# Minibinder mutations against the biofilm growth-associated repressor

The target is the biofilm growth-associated repressor from Kiritimatiellales.

Target sequence: MLIPMATKQTECALDKMAPEFVGQAADMLRLLAHPARLRIVDALNSMGELSVHAITEHLDIAQAATSQHLNQMRRVGLVKAERRGKEVWYSIADARPIALLNCLCNCCERNE

Starting binder: SNGAWAVGIIKIARRLARVAIAQAQDPGLSRRQKRIAIRAARIFIEITRDLAREYPDEWNRRTPDMSAEEMLELMDEYQRLVDEADRQ

This is the structural model for those sequences.
Amino acid sequence: MLIPMATKQTECALDKMAPEFVGQAADMLRLLAHPARLRIVDALNSMGELSVHAITEHLDIAQAATSQHLNQMRRVGLVKAERRGKEVWYSIADARPIALLNCLCNCCERNE
Amino acid sequence: SNGAWAVGIIKIARRLARVAIAQAQDPGLSRRQKRIAIRAARIFIEITRDLAREYPDEWNRRTPDMSAEEMLELMDEYQRLVDEADRQ
């Protein structure tokens, strides 16, 4: 649970996270700590939904690799797919891992 | 830029690796909780290594106090701590 924009040193309290939550954070970071996956998330967050071809144009990798990332992200529920004619469109299905990542980034910057 | 996100993730992963190692070493936690912490620490260490190897110039530019090479050495030390905790 995130605390409102307080200026306290322990706002995110990383050192007090339960081991089970630390384990969940590890799984989320493993999922998202890929340049391509973060760029996919950024594009979908900005534009709502995009076809596979549009996502590939944002990435500097082969379309097959783009599709593989999207399938893996879909399998774990981060994105969802909808077929529209001959193309498949993707959108964010679960924003909570992205929100957690943003909170963790902010806490790390404060403790540096 | 693509490198800026990497620096952010490295900082998170390094910090969380320290947290997870401390949990793995905590005699007050259950065996199951220590196994979770050990697994998490290994994940954070590998993320840190991978990104520091992939984006060393961006890291070095943004964090003059610690180079990417020094970060990889720190992760070697963290790996030794995790391995020791796992043997207990």

All structures and binding effects described here come from computation, not from experiment.

## 1. L16A/F44H/I47V

L16A/F44H/I47V in the binder is expected to lower affinity for the target. Ala16 loses the target's Met17, His44 keeps Ala25, Ala26 and Leu29 but loses Val22, and Val47 retains Arg30 without reaching Leu29. Each replacement is smaller or more polar, so poorer coverage of this largely hydrophobic surface is a likely cause. The starting design remains the template.

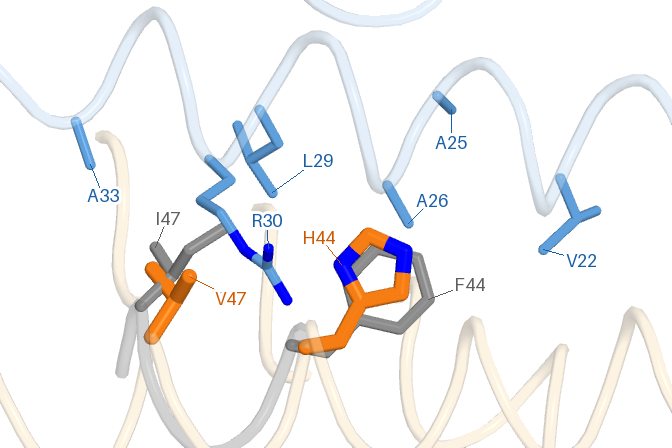
F44H and I47V beside target Val22, Ala25, Ala26, Leu29, Arg30 and Ala33, with old side chains gray, new ones orange and target residues blue. The close-ups each come from a single predicted structure, whose polar contacts are dashed; the discussion ignores those that don't recur across predictions.

## 2. Q23V/L29F/F44W

Predicted binding, given Q23V/L29F/F44W, drops sharply. The mutant cannot be placed reliably on the target, so only the old contacts offer clues. Valine cannot make Gln23's hydrogen bond to the target's Met17 backbone, and tryptophan may be too large for Phe44's place against target Val22, Ala25, Ala26 and Leu29. Binder Leu29 only grazes target Pro19 in the template.

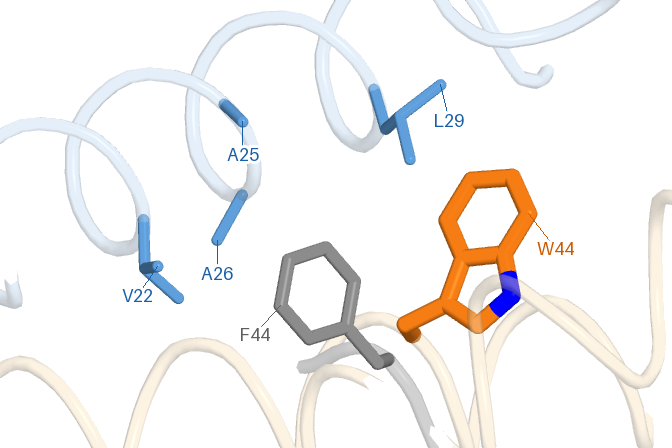
F44W near target Val22, Ala25, Ala26 and Leu29, with the mutant overlaid on the template's pose.

## 3. A20N/Q23Y/I36A

The binder is modified through A20N/Q23Y/I36A, and its predicted affinity falls steeply. No dependable complex emerges. In the template, Ala20 lies close to target Val22, Gln23 bonds to the Met17 backbone, and Ile36 rests against Glu20. Enlarging the first two while trimming the third may spoil the fit along this stretch.

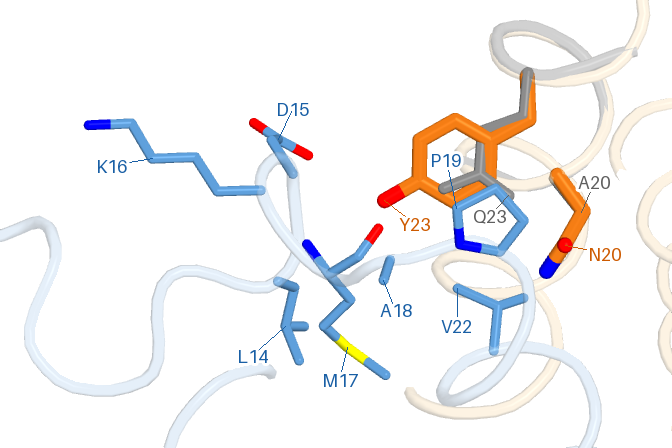
Q23Y and A20N near target Met17, Ala18, Pro19 and Val22, with the mutant overlaid on the template's pose.

## 4. V19A/A40E/F44Y

With V19A/A40E/F44Y introduced, computed affinity falls a long way. The binder settles in a different position, where Tyr44 hydrogen-bonds to target Arg30 instead of covering Phe44's hydrophobic patch. Glu40 loses Ala40's contact with target Val22, Ala19 loses Val19's light contacts, and binder Gln23 and Arg32 lose their polar partners. A charge and a hydroxyl are probably hard to bury near Val22.

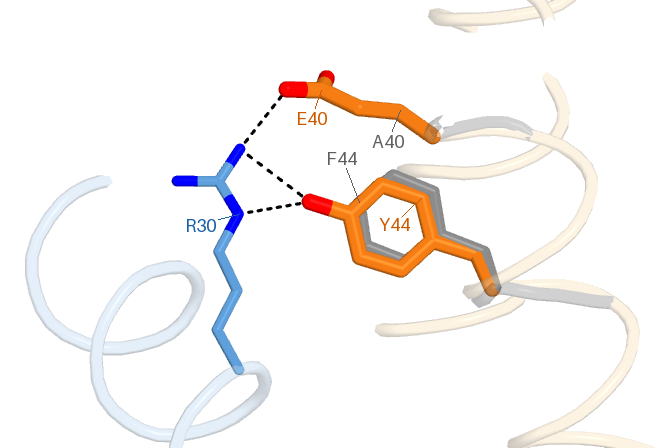
F44Y and A40E with target Arg30, the template overlaid on the new pose.

## 5. N2D/A4P/R15K

After N2D/A4P/R15K, the binder is predicted to hold the target about as tightly as the template does. Lys15 keeps Arg15's contacts with target Leu14 and Cys108, adds a hydrogen bond to the Cys108 backbone, and forms its salt bridge with Glu112 instead of Asp15. One long, positive side chain seems able to replace another here. Asp2 finds no stable partner, and Pro4 only brushes target Asp42. The template is unchanged.

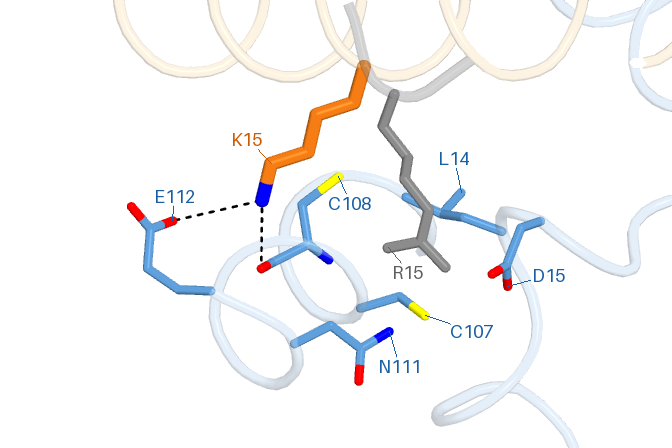
R15K among target Leu14, Asp15, Cys108 and Glu112.

## 6. N2D/G8L/W59M

N2D/G8L/W59M yields a binder predicted to grip the target more firmly than the template. Where Asn2 only skimmed target Arg39, Asp2 forms a salt bridge with it and lies against Pro35. Leu8 reaches target Cys105, adding hydrophobic contact where glycine offered none, and leucine also favors a helix more than glycine does. Position 59 stays outside the interface. N2D brought no net gain in mutant 5, so it may depend on its companions. This mutant becomes the template.

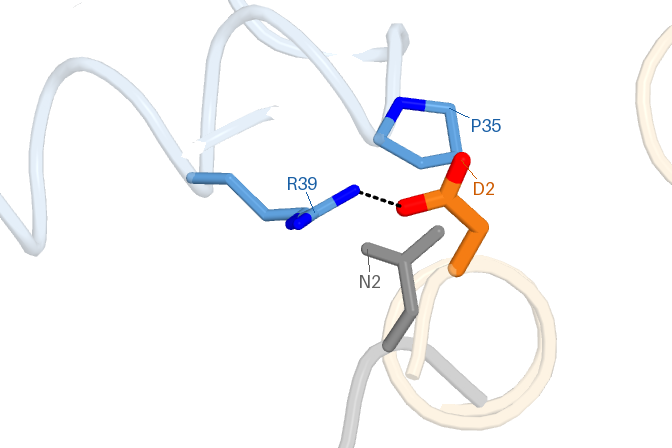
N2D beside target Pro35 and Arg39.

## 7. W5Y/R49Q/Q79S

W5Y/R49Q/Q79S is expected to raise affinity for the target. Tyr5 preserves Trp5's contacts with target Pro35, Leu38 and Arg39 and adds a hydrogen bond to Asp42. A ring tipped with a hydroxyl suits a nonpolar surface with an acid at its edge. Positions 49 and 79 do not contact the target, making W5Y the likeliest contributor, though it is not tested alone. The gain comes despite losing binder Arg32's salt bridge to target Glu20, and all three mutations are carried forward.

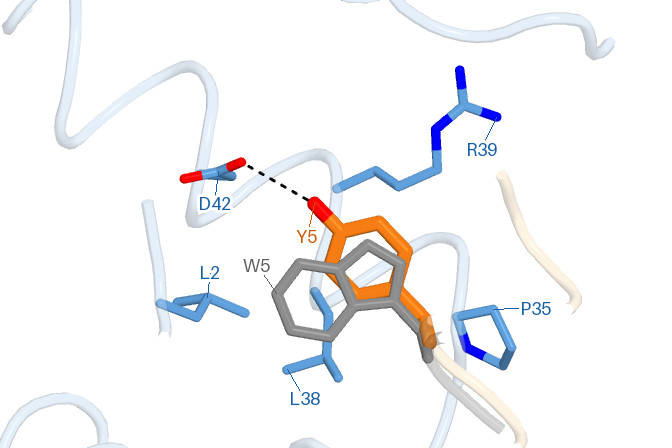
W5Y against target Pro35, Leu38, Arg39 and Asp42.

## 8. L8M/I12F/I47Y

Modelled binding, given L8M/I12F/I47Y, drops substantially. Met8 still meets target Cys105, and Tyr47 meets Leu29 and Ala33 as Ile47 does. The clearest change is at Phe12, which keeps target Leu104 but trades Cys105 and Cys108 for Leu100. Binder Ile9 also loses His34, and Arg15 loses Cys108. The new rings may be too bulky to let the helices seat properly.

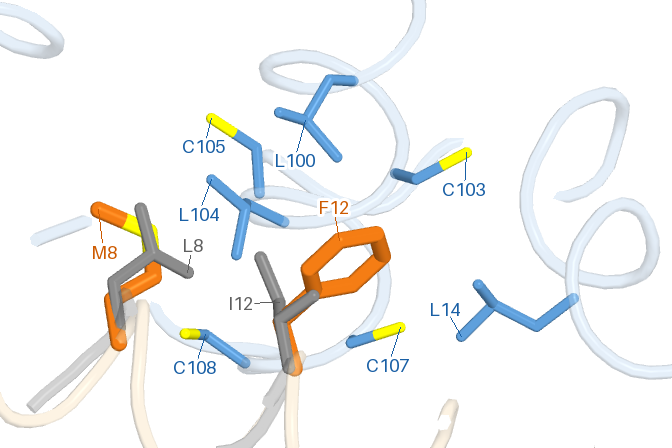
I12F and L8M near target Leu100, Leu104, Cys105 and Cys108.

## 9. Y5L/R15I/A40V

Y5L/R15I/A40V modifies the binder, and its expected affinity falls. Leu5 touches target Leu38 and Asp42 but gives up Pro35, Arg39 and the hydrogen bond. Ile15 stays against target Leu14 and Cys108 but cannot form the salt bridge to Asp15. Val40 adds target Ala26 to its Val22 contact, which apparently does not make up for the lost polar interactions.

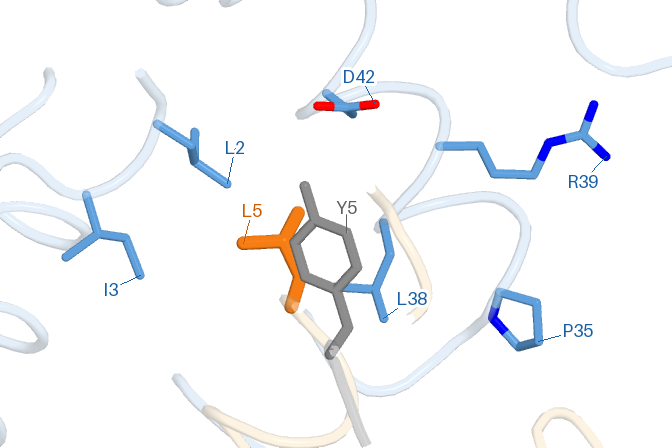
Y5L beside target Pro35, Leu38, Arg39 and Asp42.

## 10. I9K/A20D/I43L

With I9K/A20D/I43L introduced, predicted affinity plunges. The resulting complex is too uncertain to interpret. In the template, Ile9 nestles against target Ala33, His34, Pro35 and Leu38, Ala20 sits near Val22, and Ile43 covers Ala26 and Arg30. Placing charges at two mostly nonpolar sites is a more plausible cause than the conservative I43L.

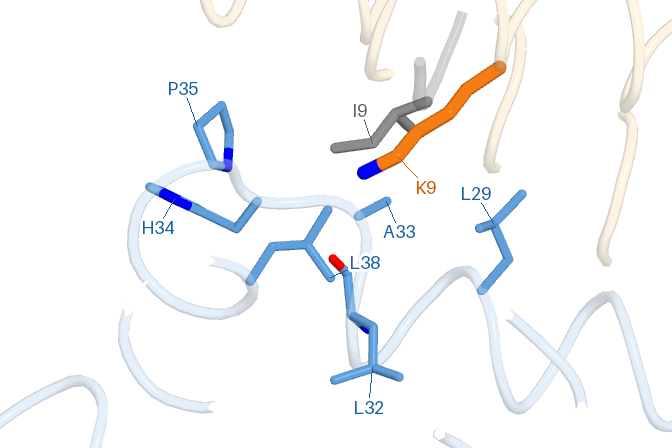
I9K near target Ala33, His34, Pro35 and Leu38, with the mutant overlaid on the template's pose.

## 11. Q23I/R39N/I47W

After Q23I/R39N/I47W, the binder is expected to hold on far more loosely than the template. It finds no convincing position on the target. The mutations remove the side chains that bond to the target's Met17 backbone and pair with its Asp27, and put a large ring where Ile47 meets target Leu29 and Ala33. Any of these could contribute.

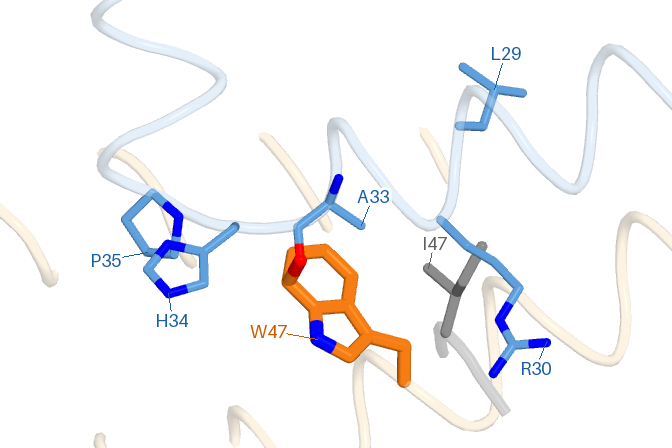
I47W near target Leu29, Arg30, Ala33, His34 and Pro35.

## 12. A6M/A13R/Q23R

A6M/A13R/Q23R gives a binder with a much weaker predicted grip than the template. Its placement is unreliable. Ala6 and Ala13 lie just within reach of target Pro35 and Leu29, respectively, so long side chains may crowd them. Arginine can donate hydrogen bonds, but may not match Gln23's geometry at the target's Met17 backbone.

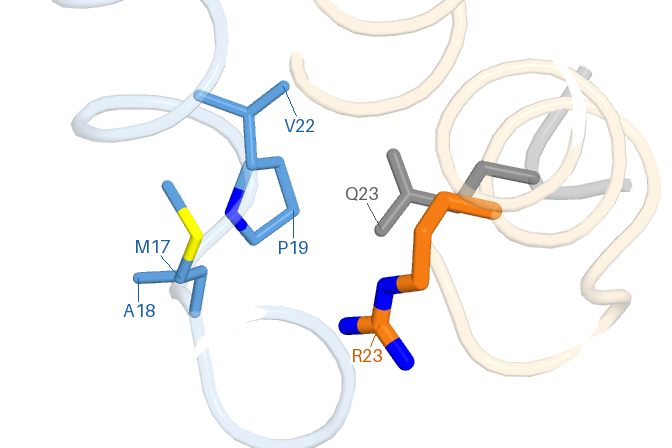
Q23R near target Met17, Ala18, Pro19 and Val22.

## 13. L16Y/L29V/R39L

L16Y/L29V/R39L is expected to lower affinity greatly. Tyr16 keeps Leu16's contacts with target Leu14 and Leu104 and adds Ala25, but Val29 draws back from Pro19 and Leu39 loses the salt bridge to Asp27. Although unmutated, binder Gln23 loses its hydrogen bond and Lys11 its pairing with target Glu112. The larger ring may be nudging the first helix away from these partners.

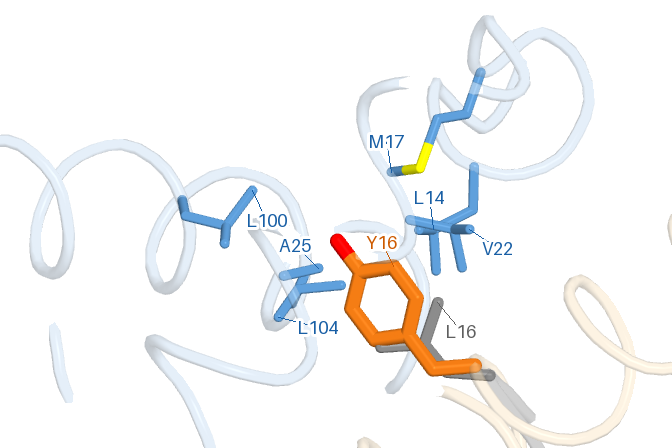
L16Y among target Leu14, Met17, Val22, Ala25 and Leu104.

## 14. D2G/A6G/A13L

Predicted binding, given D2G/A6G/A13L, declines. Gly2 loses target Pro35 and the salt bridge to Arg39, Gly6 loses a slight contact with Pro35, and Leu13 touches target Leu29 no more than alanine does. Binder Tyr5 moves toward target Leu101 and Asn102, abandoning its hydrogen bond to Asp42. The glycines probably loosen the start of the first helix.

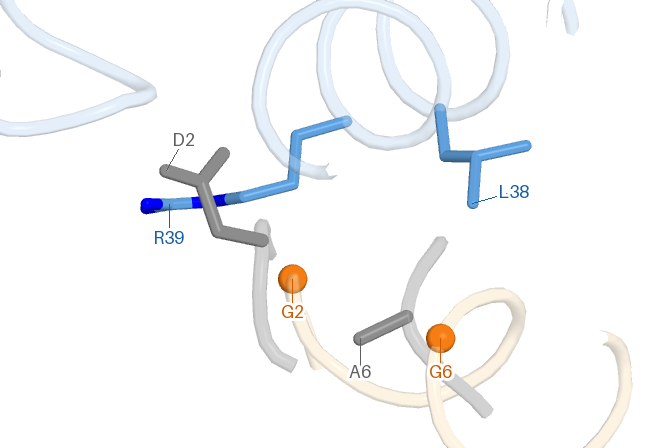
D2G and A6G near target Leu38 and Arg39, with the template overlaid on the new pose.

## 15. L29I/R39Q/I47K

The binder is altered by L29I/R39Q/I47K, and its computed affinity falls. Ile29 preserves the contact with target Pro19, while Gln39 loses the salt bridge to Asp27. Lys47 keeps target Ala33 and hydrogen-bonds to its backbone, but leaves Leu29. The new bond seems a poor exchange for a charge pair and a hydrophobic contact.

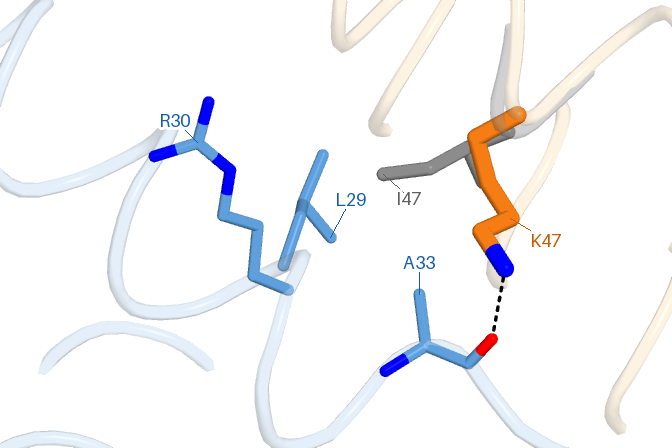
I47K beside target Leu29, Arg30 and Ala33.

## 16. A4P/I12L/D26N

With A4P/I12L/D26N introduced, predicted affinity rises. The contacts do not explain this: Leu12 keeps target Leu104 but loses Cys105 and Cys108, binder Arg15 and Leu16 also lose contacts, and neither Pro4 nor Asn26 engages the target. Leucine suits a helix better than isoleucine, and proline is often tolerated in a first turn, so the benefit may lie within the binder. This mutant becomes the template.

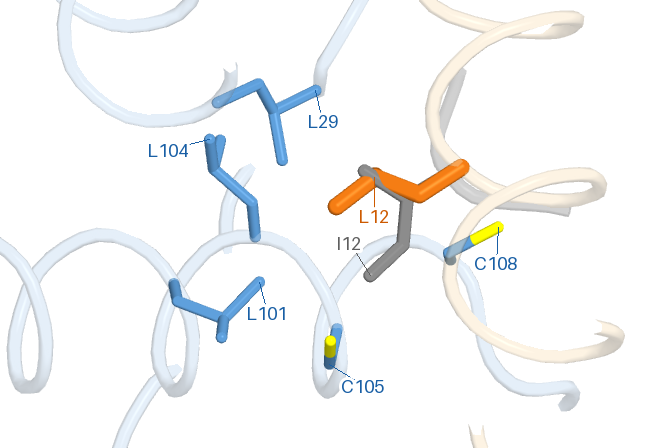
I12L among target Leu29, Leu101, Leu104, Cys105 and Cys108.

## 17. A13R/Q23L/I47Y

After A13R/Q23L/I47Y, the modelled binder holds the target much more loosely than the template does. It moves on the target surface. Leu23 touches target Met17 but loses the backbone hydrogen bond and Pro19. Tyr47 leaves target Leu29 and only grazes Ala33, while Arg13 finds no partner. Added bulk near target Leu29 and the missing hydrogen bond may together displace it.

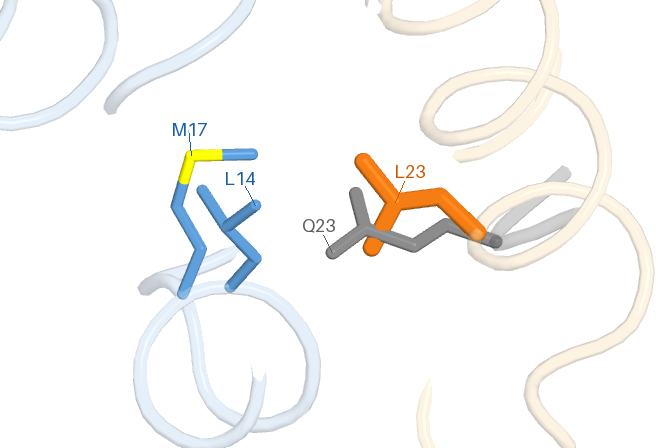
Q23L near target Leu14 and Met17, with the template overlaid on the new pose.

## 18. L12I/I36F/R39K

L12I/I36F/R39K yields a binder expected to grip less firmly than the template. Ile12 regains target Cys105, but Phe36 loses Ile36's contact with Pro19, and Lys39 fails to keep the salt bridge to Asp27. Binder Gln33 and Ala40 also lose their contacts with Pro19 and Val22. Positive charge alone seems insufficient at position 39, where arginine's reach may matter.

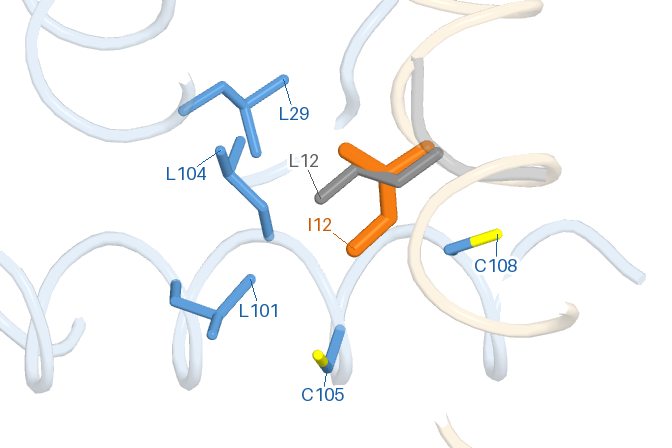
L12I among target Leu29, Leu101, Leu104, Cys105 and Cys108.

## 19. A13F/L29V/A40M

A13F/L29V/A40M is expected to reduce affinity severely. Phe13 gains contact with target Leu29 and Ala33, Met40 still meets Val22, and Val29 loses Pro19. The binder is repositioned, with Tyr5, Leu8 and Arg15 losing target Asp42, Cys105 and Leu14, respectively. Large side chains in place of the alanines probably wedge the partners out of register.

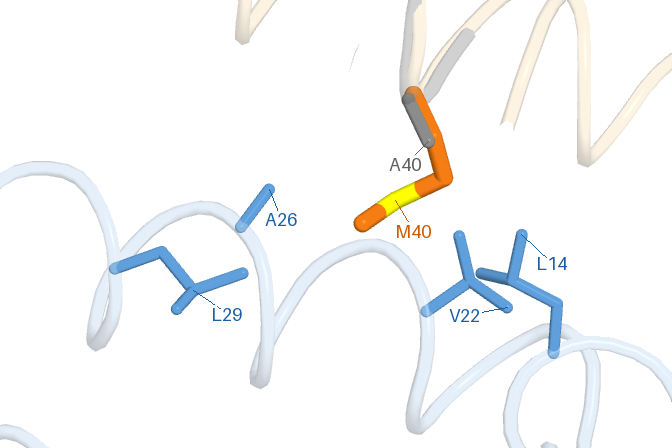
A40M near target Leu14, Val22, Ala26 and Leu29, with the template overlaid on the new pose.

## The final design and what the target favors

Mutant 16 is the best design, with a confidently modelled interface and far stronger predicted binding than the start. It carries N2D/A4P/W5Y/G8L/I12L/D26N/R49Q/W59M/Q79S.

Final binder: SDGPYAVLIIKLARRLARVAIAQAQNPGLSRRQKRIAIRAARIFIEITQDLAREYPDEMNRRTPDMSAEEMLELMDEYSRLVDEADRQ

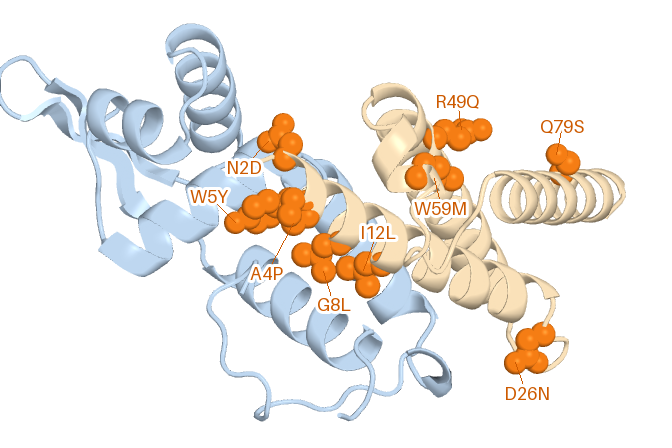
The final complex, with the target pale blue, the binder pale orange and side chains that differ from the start as orange spheres.

The predictions favor a hydrophobic center on two binder helices, edged by specific polar contacts. Because mutations come in groups, each preference is an inference.

On the first helix, they favor Asp2 opposite target Arg39, and Tyr5 lying over Pro35 and Leu38 while bonding to Asp42. Medium aliphatic side chains suit the middle: Leu8 at target Cys105, Ile9 at Ala33 through Leu38, and Leu12 at Leu104. Position 15 appears to want a long, positive side chain over target Leu14. Gln23 is worth keeping for its bond to the Met17 backbone, since every mutant replacing it is predicted to bind far more weakly.

On the second helix, Ile43, Phe44 and Ile47 cover the target from Val22 to Ala33, and Ile36 joins the loop's Leu29 at target Pro19. Arg39 pairs with target Asp27, a bridge that leucine, glutamine and lysine all fail to keep.

The predictions argue against enlarging the binder's alanines at 13, 20 and 40, putting aromatic rings at 12 or 47, burying charge at 9 or 40, and placing glycines near the start of the first helix. Extra contacts from larger side chains do not appear to pay when the surrounding fit is disturbed.